The target is a bacterial VOC family protein: MFDNRKRYLKRGDTMLKSTVPYLFFNGQCKDALAFYSKVLNGEIKDTMTYGEANESVADDPNRIIHAQLEVDGNLFMLSDIPKDDDTMLQDRNVYICFRI

The starting design is a 78-residue minibinder: MLHIPNDPGLTPEDVAREIMRYLSRLEEPELVAVEPDMILIYVPPDSLRRLIEINRSLGVPNEPPEPGWRTVRRLVRR

Predicted starting complex, target first:
């Protein structure tokens, strides 16, 4: 990224280092990435499955443990929950993660 | 703008409280997790565009957390 004017607002004397919106899915993360890439002209920056991360907690090693998407200069993180559990995410799949 | 001055006397819980105060003026947030290096908050916006607007309004760099996905993965499993 050549011009990072948005990032120049970071203050070295603040508790909040960064933020990123985070979207969670129950096995549909790969489909969501394809959809957002197509519909919003998003760029998929990175992906990793539970299998690639050597994480055995997932029912399906092809579930996405981590993905990054950029839409109009805004970075989002996306992932699947490790197990197929429809009760975990009902109405509650959008978060903001704050690094402190 | 959400500004929380760097103060060694503030705990992660204090920081989370300030974030929740800010977000409550905009949406109906729910605090999900507080860790020494990270805070996770459920934010139910109507759309992706609204989520972008909220995140930008904070005035904080838009970057992945450190140490990457492993920290966030621990919090999600709660």
């Amino acid at each position: 990224m050549f011009d990072n004017r948005k990032r120049y607002l970071k203050r070295g004397d603040t508790m909040l280092k960064s933020t990123v919106p985070y979207l969670f899915f129950n096995g549909q993360c790969k489909d969501a990435l394809a959809f957002y890439s197509k519909v919003l002209n998003g760029e998929i920056k990175d992906t990793m499955t539970y299998g690639e991360a050597n994480e055995s907690v997932a029912d399906d090693p092809n579930r996405i443990i981590h993905a990054q998407l950029e839409v109009d200069g805004n970075l989002f993180m996306l992932s699947d929950i490790p197990k197929d559990d429809d009760t975990m995410l009902q109405d509650r799949n959008v978060y903001i993660c704050f690094r402190i | 703008m959400l500004h929380i001055p760097n103060d060694p006397g503030l705990t992660p819980e204090d920081v989370a409280r300030e974030i929740m105060r800010y977000l409550s003026r905009l949406e109906e947030p729910e605090l999900v997790a507080v860790e020494p290096d990270m805070i996770l908050i459920y934010v139910p916006p109507d759309s992706l565009r609204r989520l972008i607007e909220i995140n930008r309004s904070l005035g904080v760099p838009n970057e992945p957390p450190e140490p990457g996905w492993r920290t966030v993965r621990r919090l999600v499993r709660r």

The site is largely a sheet. The binder's second strand pairs with the target strand running from V94 toward I100, its second helix covers target P21 and F76, and its third helix lies near target Y22 and F24. Binder loops follow target D13 to T19. Every structure and outcome here is computed, with no assay behind it.

Each variant is compared with the parent sequence, the best design so far. Substitutions always refer to the binder.

Problem. E30 forms a salt bridge with target R92, E35 grazes target I100, and E63 hydrogen-bonds to target S18 and T19. What follows from E30→P, E35→D and E63→D?

Solution. A large predicted loss. P30 and D35 make no lasting contact, and D63 keeps only the S18 bond. The missing salt bridge may matter, as may proline's poor fit in a strand.

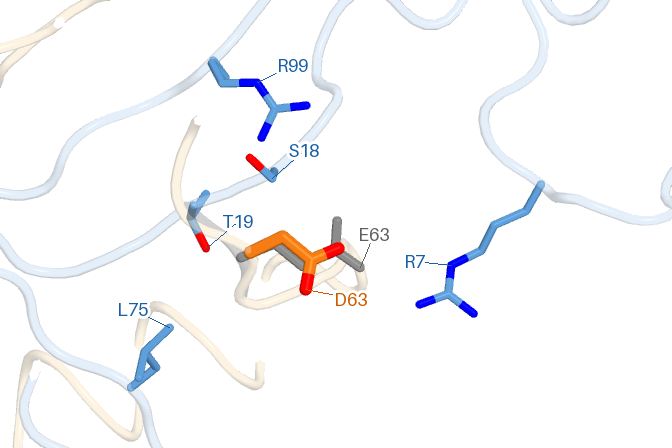
E63→D near target S18, T19 and L75, with the old side chain gray, the new one orange and target residues blue. Here and below, any dashes link polar atoms that lie close in one sampled model; the text goes by what most predictions agree on, which may be fewer bonds.

Problem. L10 rests on target M15, I19 on target L16 and F98, and P61 shares a backbone hydrogen bond with target T19. How do L10→Y, I19→Y and P61→V fare?

Solution. The variant is predicted to bind far worse. It has no reliable pose, so contacts cannot explain why, though two bulky tyrosines might crowd these nonpolar patches.

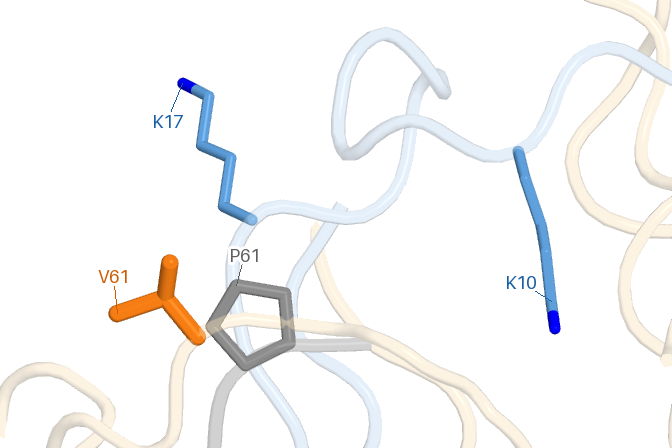
P61→V with target K10 and K17.

Problem. Y42 lies against target R92 and Y95, V72 touches target Y22, and R73 pairs with target E55. What about Y42→R, V72→I and R73→M?

Solution. This combination is predicted to be advantageous and becomes the parent sequence. R42 keeps both contacts and hydrogen-bonds to Y95, despite the like charge of R92. I72 adds target C97, M73 meets target F24, and binder R70 takes over the E55 salt bridge. Extra nonpolar packing with the charge pair preserved plausibly helps, but no substitution is tested alone.

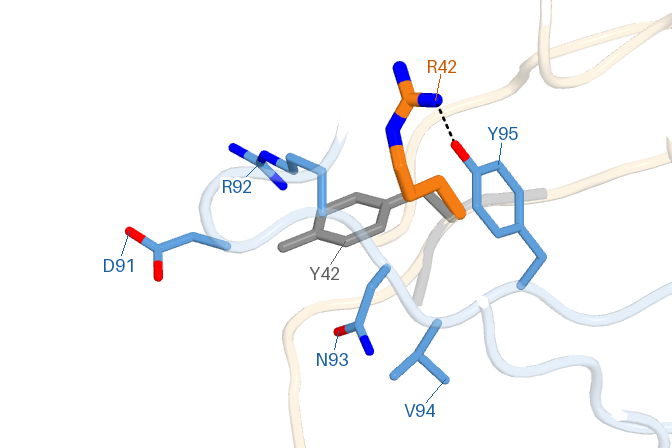
Y42→R beside target R92 and Y95.

Problem. P44 only brushes target V94, while V76 sits against target F24 and Y95. What do P44→Y and V76→A bring?

Solution. A predicted gain, and both join the parent sequence. Y44 lies against target D91 and R92, A76 keeps both aromatic neighbors, and binder R49 gains a salt bridge with target D72. The tyrosine ring may help by covering surface that proline could not reach.

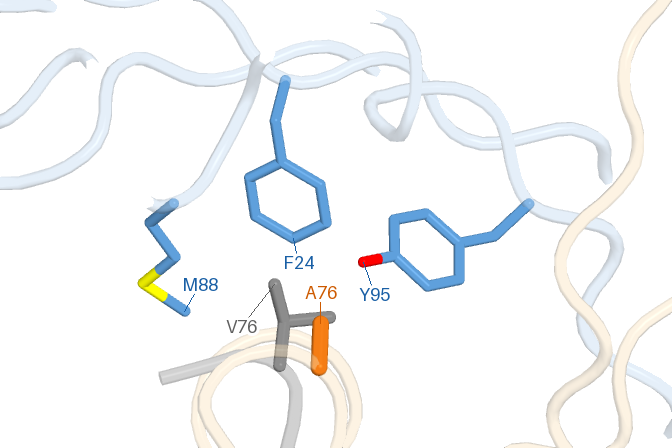
V76→A among target F24, M88 and Y95.

Problem. L2 touches target L16, P61 bonds to target T19, and I72 contacts target Y22 and C97. Where do L2→M, P61→N and I72→F lead?

Solution. They are predicted to be severely damaging. The binder shifts, M2 and N61 scarcely touch the target, and F72 meets target F24 and I81 instead. The ring may be too large for isoleucine's place, although the loosened loops could also be responsible.

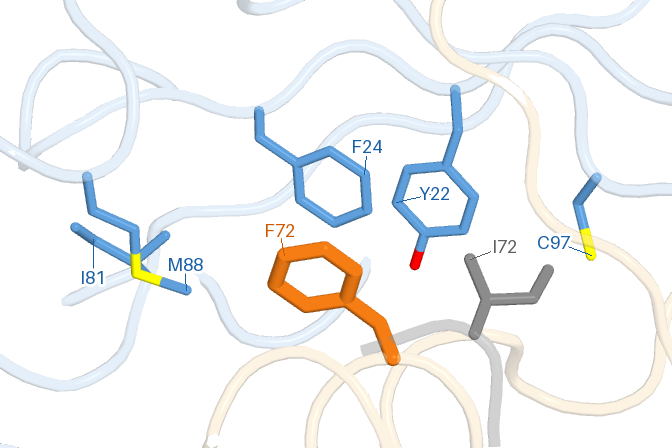
I72→F with target Y22, F24, I81 and C97.

Problem. I41 pairs its backbone with target I96 and leans on target F98, while P61 bonds to target T19. What happens with I41→M and P61→N?

Solution. The pair is predicted to bind worse. M41 keeps isoleucine's contacts, but N61 again lacks the T19 bond, and binder I19 and L23 lose packing. Proline's rigidity may hold this loop's backbone in position, though methionine could share the blame.

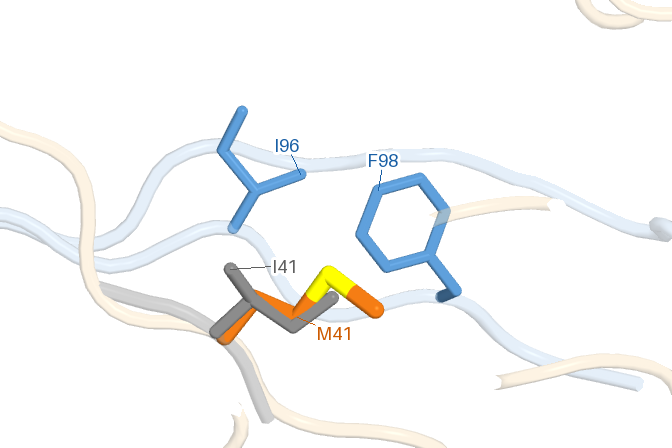
I41→M beside target I96 and F98.

Problem. E63 bonds to the backbone of target T19, P65 touches target V20, and A76 meets target F24 and Y95. What is the effect of E63→R, P65→A and A76→V?

Solution. They are predicted to be tolerated, and the parent sequence stands. R63 keeps the backbone bond and adds target S18, A65 touches target M77, and V76 matches alanine's contacts. Valine's harmless return hints that Y44 drove the earlier gain.

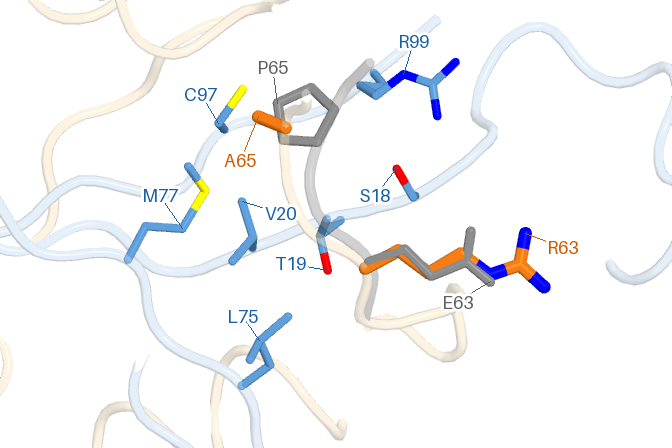
E63→R and P65→A near target S18, T19, V20 and M77.

Problem. P45 rests on target V94, and A76 on target F24 and Y95. How do P45→F and A76→L compare?

Solution. The predicted loss is large. F45 still touches V94 and L76 adds target M88, but binder L51 loses target I96 and binder W69 loses target M77. Added bulk may nudge neighbors off the surface, or the loop may need its proline.

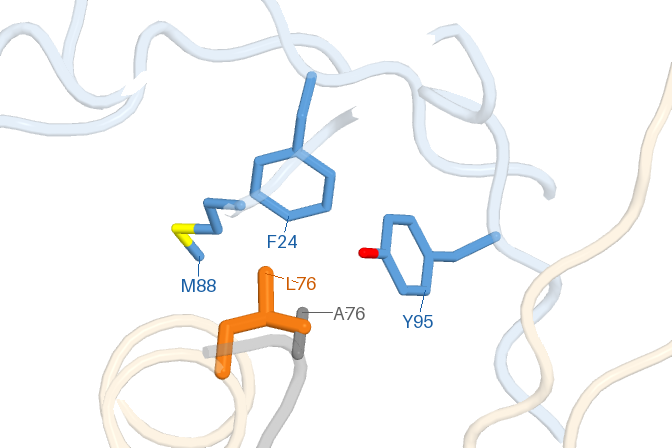
A76→L among target F24, M88 and Y95.

Problem. P5 skims target D13 to M15, whereas L48 nestles among target L23, Y36, L40 and F76. What comes of P5→E and L48→M?

Solution. Predicted binding is about the same, so neither is kept. E5 remains peripheral, and M48 holds all those contacts except L23. Flexible, nonpolar methionine seems able to fill much the same space as leucine.

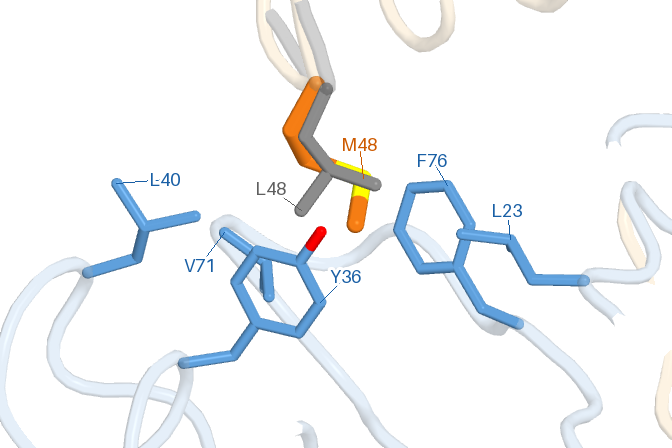
L48→M with target L23, Y36, L40 and F76.

Problem. L48 fills that same pocket, N55 hydrogen-bonds to target T19 and touches P21, and W69 spans target Y22, I65, H66 and M77. What about L48→V, N55→F and W69→T?

Solution. This variant is predicted to bind much worse, and its pose moves. V48 touches only P21, F55 meets target L16, T19 and F98, and T69 has no stable contact. Shrinking two well-packed side chains probably weakens the hold of both helices.

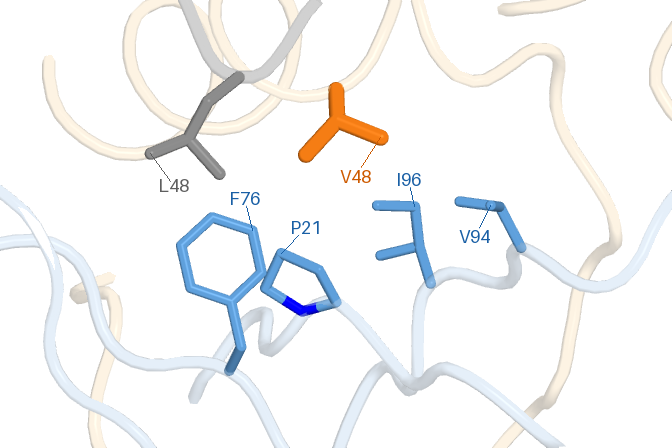
L48→V in an overlay of the two binders, with target P21, F76, V94 and I96.

Problem. I41 lies on target F98, and L51 sits among target P21, F76, V94 and I96. What do I41→H and L51→H do?

Solution. They are predicted to be highly damaging, and no dependable pose emerges. A likely reason is that histidine's polar ring needs hydrogen-bond partners that these greasy surroundings lack.

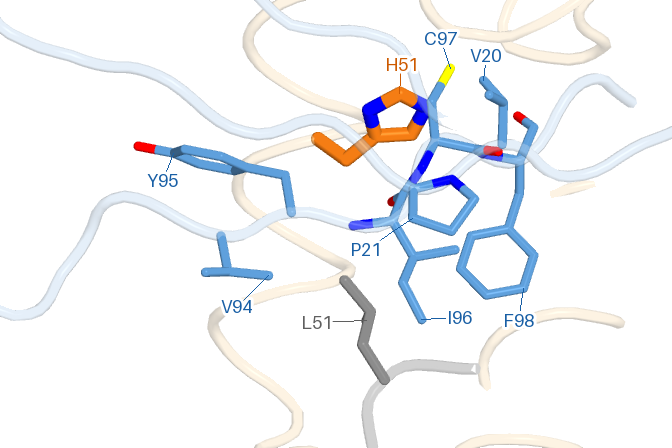
L51→H overlaid on the parent pose, with target P21, V94 and I96.

Problem. D37 pairs with the backbone of target I100, R42 hydrogen-bonds to target R92 and Y95, and N55 to target T19. How do D37→N, R42→Q and N55→L fare?

Solution. The set is predicted to be neutral and is not carried forward. N37 keeps its backbone bond. Q42 keeps the R92 bond and still touches Y95, suggesting that positive charge is dispensable here. L55 packs against target P21 and F76, perhaps offsetting its lost hydrogen bond.

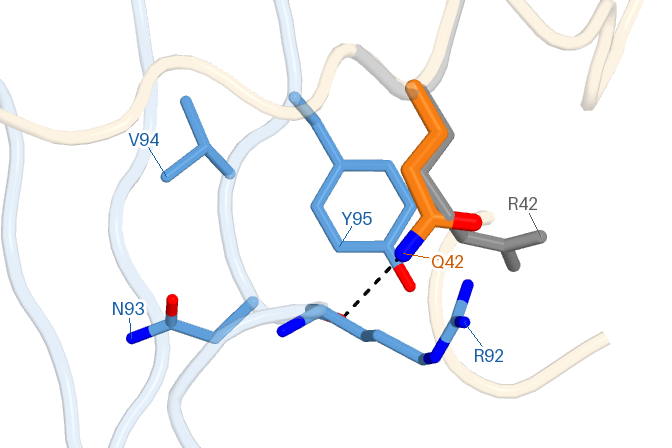
R42→Q beside target R92 and Y95.

Problem. R42 engages target R92 and Y95, and Y44 covers target D91 and R92. What follows from restoring the starting residues with R42→Y and Y44→P?

Solution. A steep predicted loss. Y42 still packs but makes neither hydrogen bond, and P44 has no persistent contact. Together these two positions matter, probably by securing the end of the paired strand.

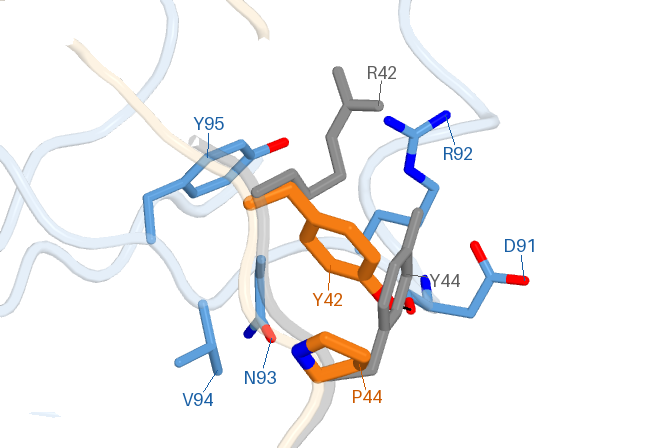
R42→Y and Y44→P along target D91 to Y95.

Problem. L51 occupies its nonpolar patch, P61 bonds to target T19, and P65 touches target V20. What results from L51→D, P61→L and P65→Y?

Solution. The variant is predicted to bind far worse. D51 retains only target P21, L61 loses the T19 bond, and Y65 merely grazes target Q68. Placing a charge among nonpolar residues is probably costly, and the loop loses two prolines as well.

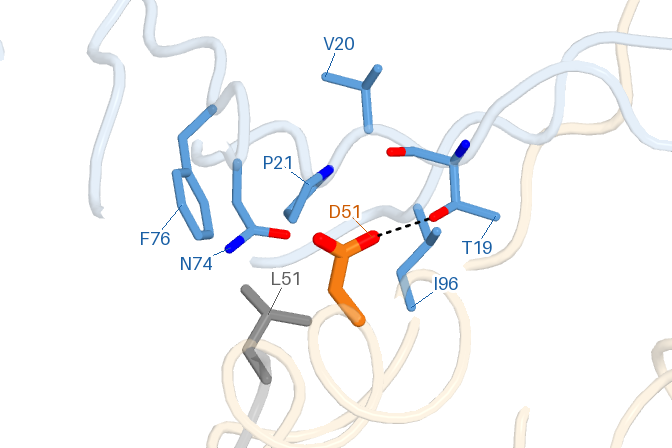
L51→D in an overlay of the two binders, with target P21, F76 and I96.

Problem. I39 and V43 pair their backbones with target F98 and V94, and their side chains cover target I100, V94 and I96. What about I39→T and V43→A?

Solution. These are predicted to be very damaging, leaving no trustworthy pose. Both reduce nonpolar surface and alanine is a poorer strand former, so backbone pairing may depend on side-chain support.

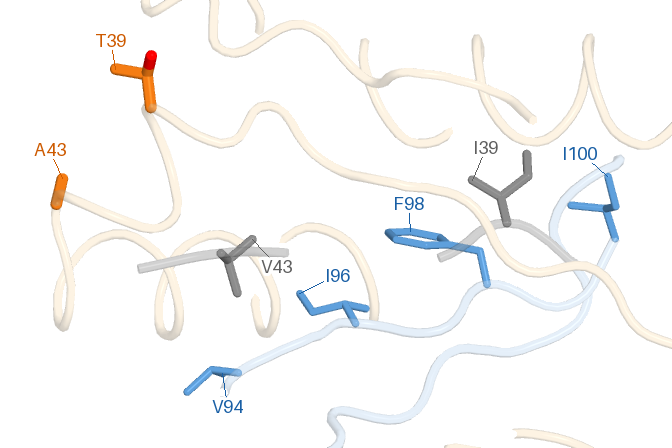
I39→T and V43→A overlaid on the parent pose, with target V94, I96, F98 and I100.

Problem. P5 lightly touches target D13 to M15, and E63 bonds to the backbone of target T19. What do P5→M and E63→W change?

Solution. They are predicted to be tolerated, and the parent sequence stays. M5 skims target G12, while W63 keeps the bond and rests on target S18. Binder I4 loses backbone bonds, perhaps cancelling any benefit. Position 63 appears to work mainly through its backbone, which arginine and tryptophan both preserve, unlike the earlier aspartate variant.

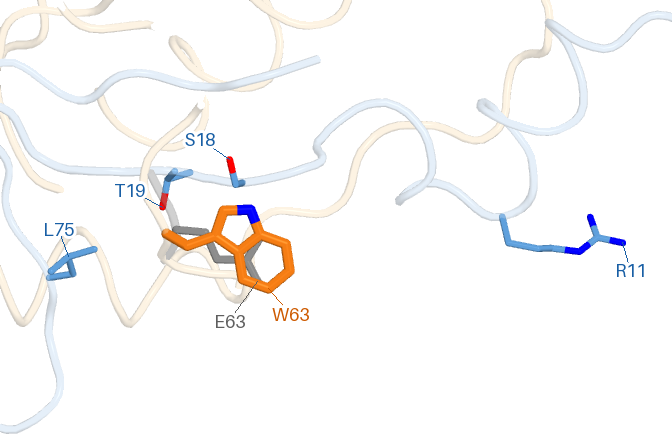
E63→W near target S18, T19 and L75.

The best design overall carries Y42→R, P44→Y, V72→I, R73→M and V76→A, and is predicted to bind far better than the start, with a confidently modelled interface.

Its sequence is: MLHIPNDPGLTPEDVAREIMRYLSRLEEPELVAVEPDMILIRVYPDSLRRLIEINRSLGVPNEPPEPGWRTIMRLARR

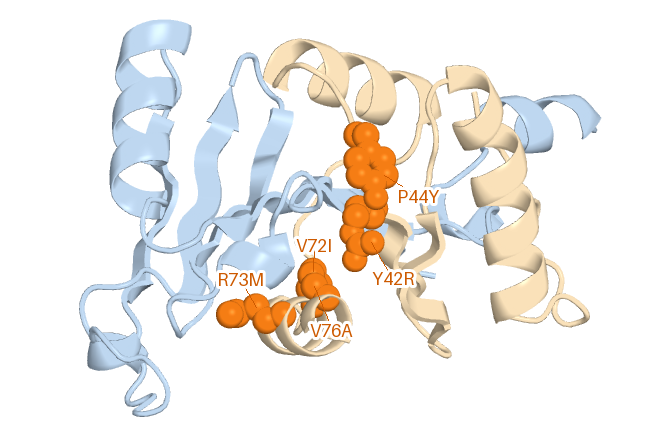
The final complex, with the target pale blue, the binder pale orange and the side chains that differ from the start as orange spheres.

The predictions favor a binder strand paired with target V94 to I100 and supported by branched nonpolar residues at 39, 41 and 43. At its end they favor arginine or glutamine at 42, bonding to the backbone of target R92, with tyrosine at 44. On the helices they favor leucine or methionine at 48, leucine at 51, tryptophan at 69, isoleucine at 72, methionine at 73, and alanine or valine at 76. Binder positions 5 and 63 allow considerable variety.

Since substitutions always come in groups, the warnings are inferences. The predictions argue against polar or charged residues at 39, 41 and 51, shrinking 43, 48 or 69, and extra bulk at 72 or 76. They also favor keeping P61 against target T19, because every variant that replaces it is predicted to bind worse.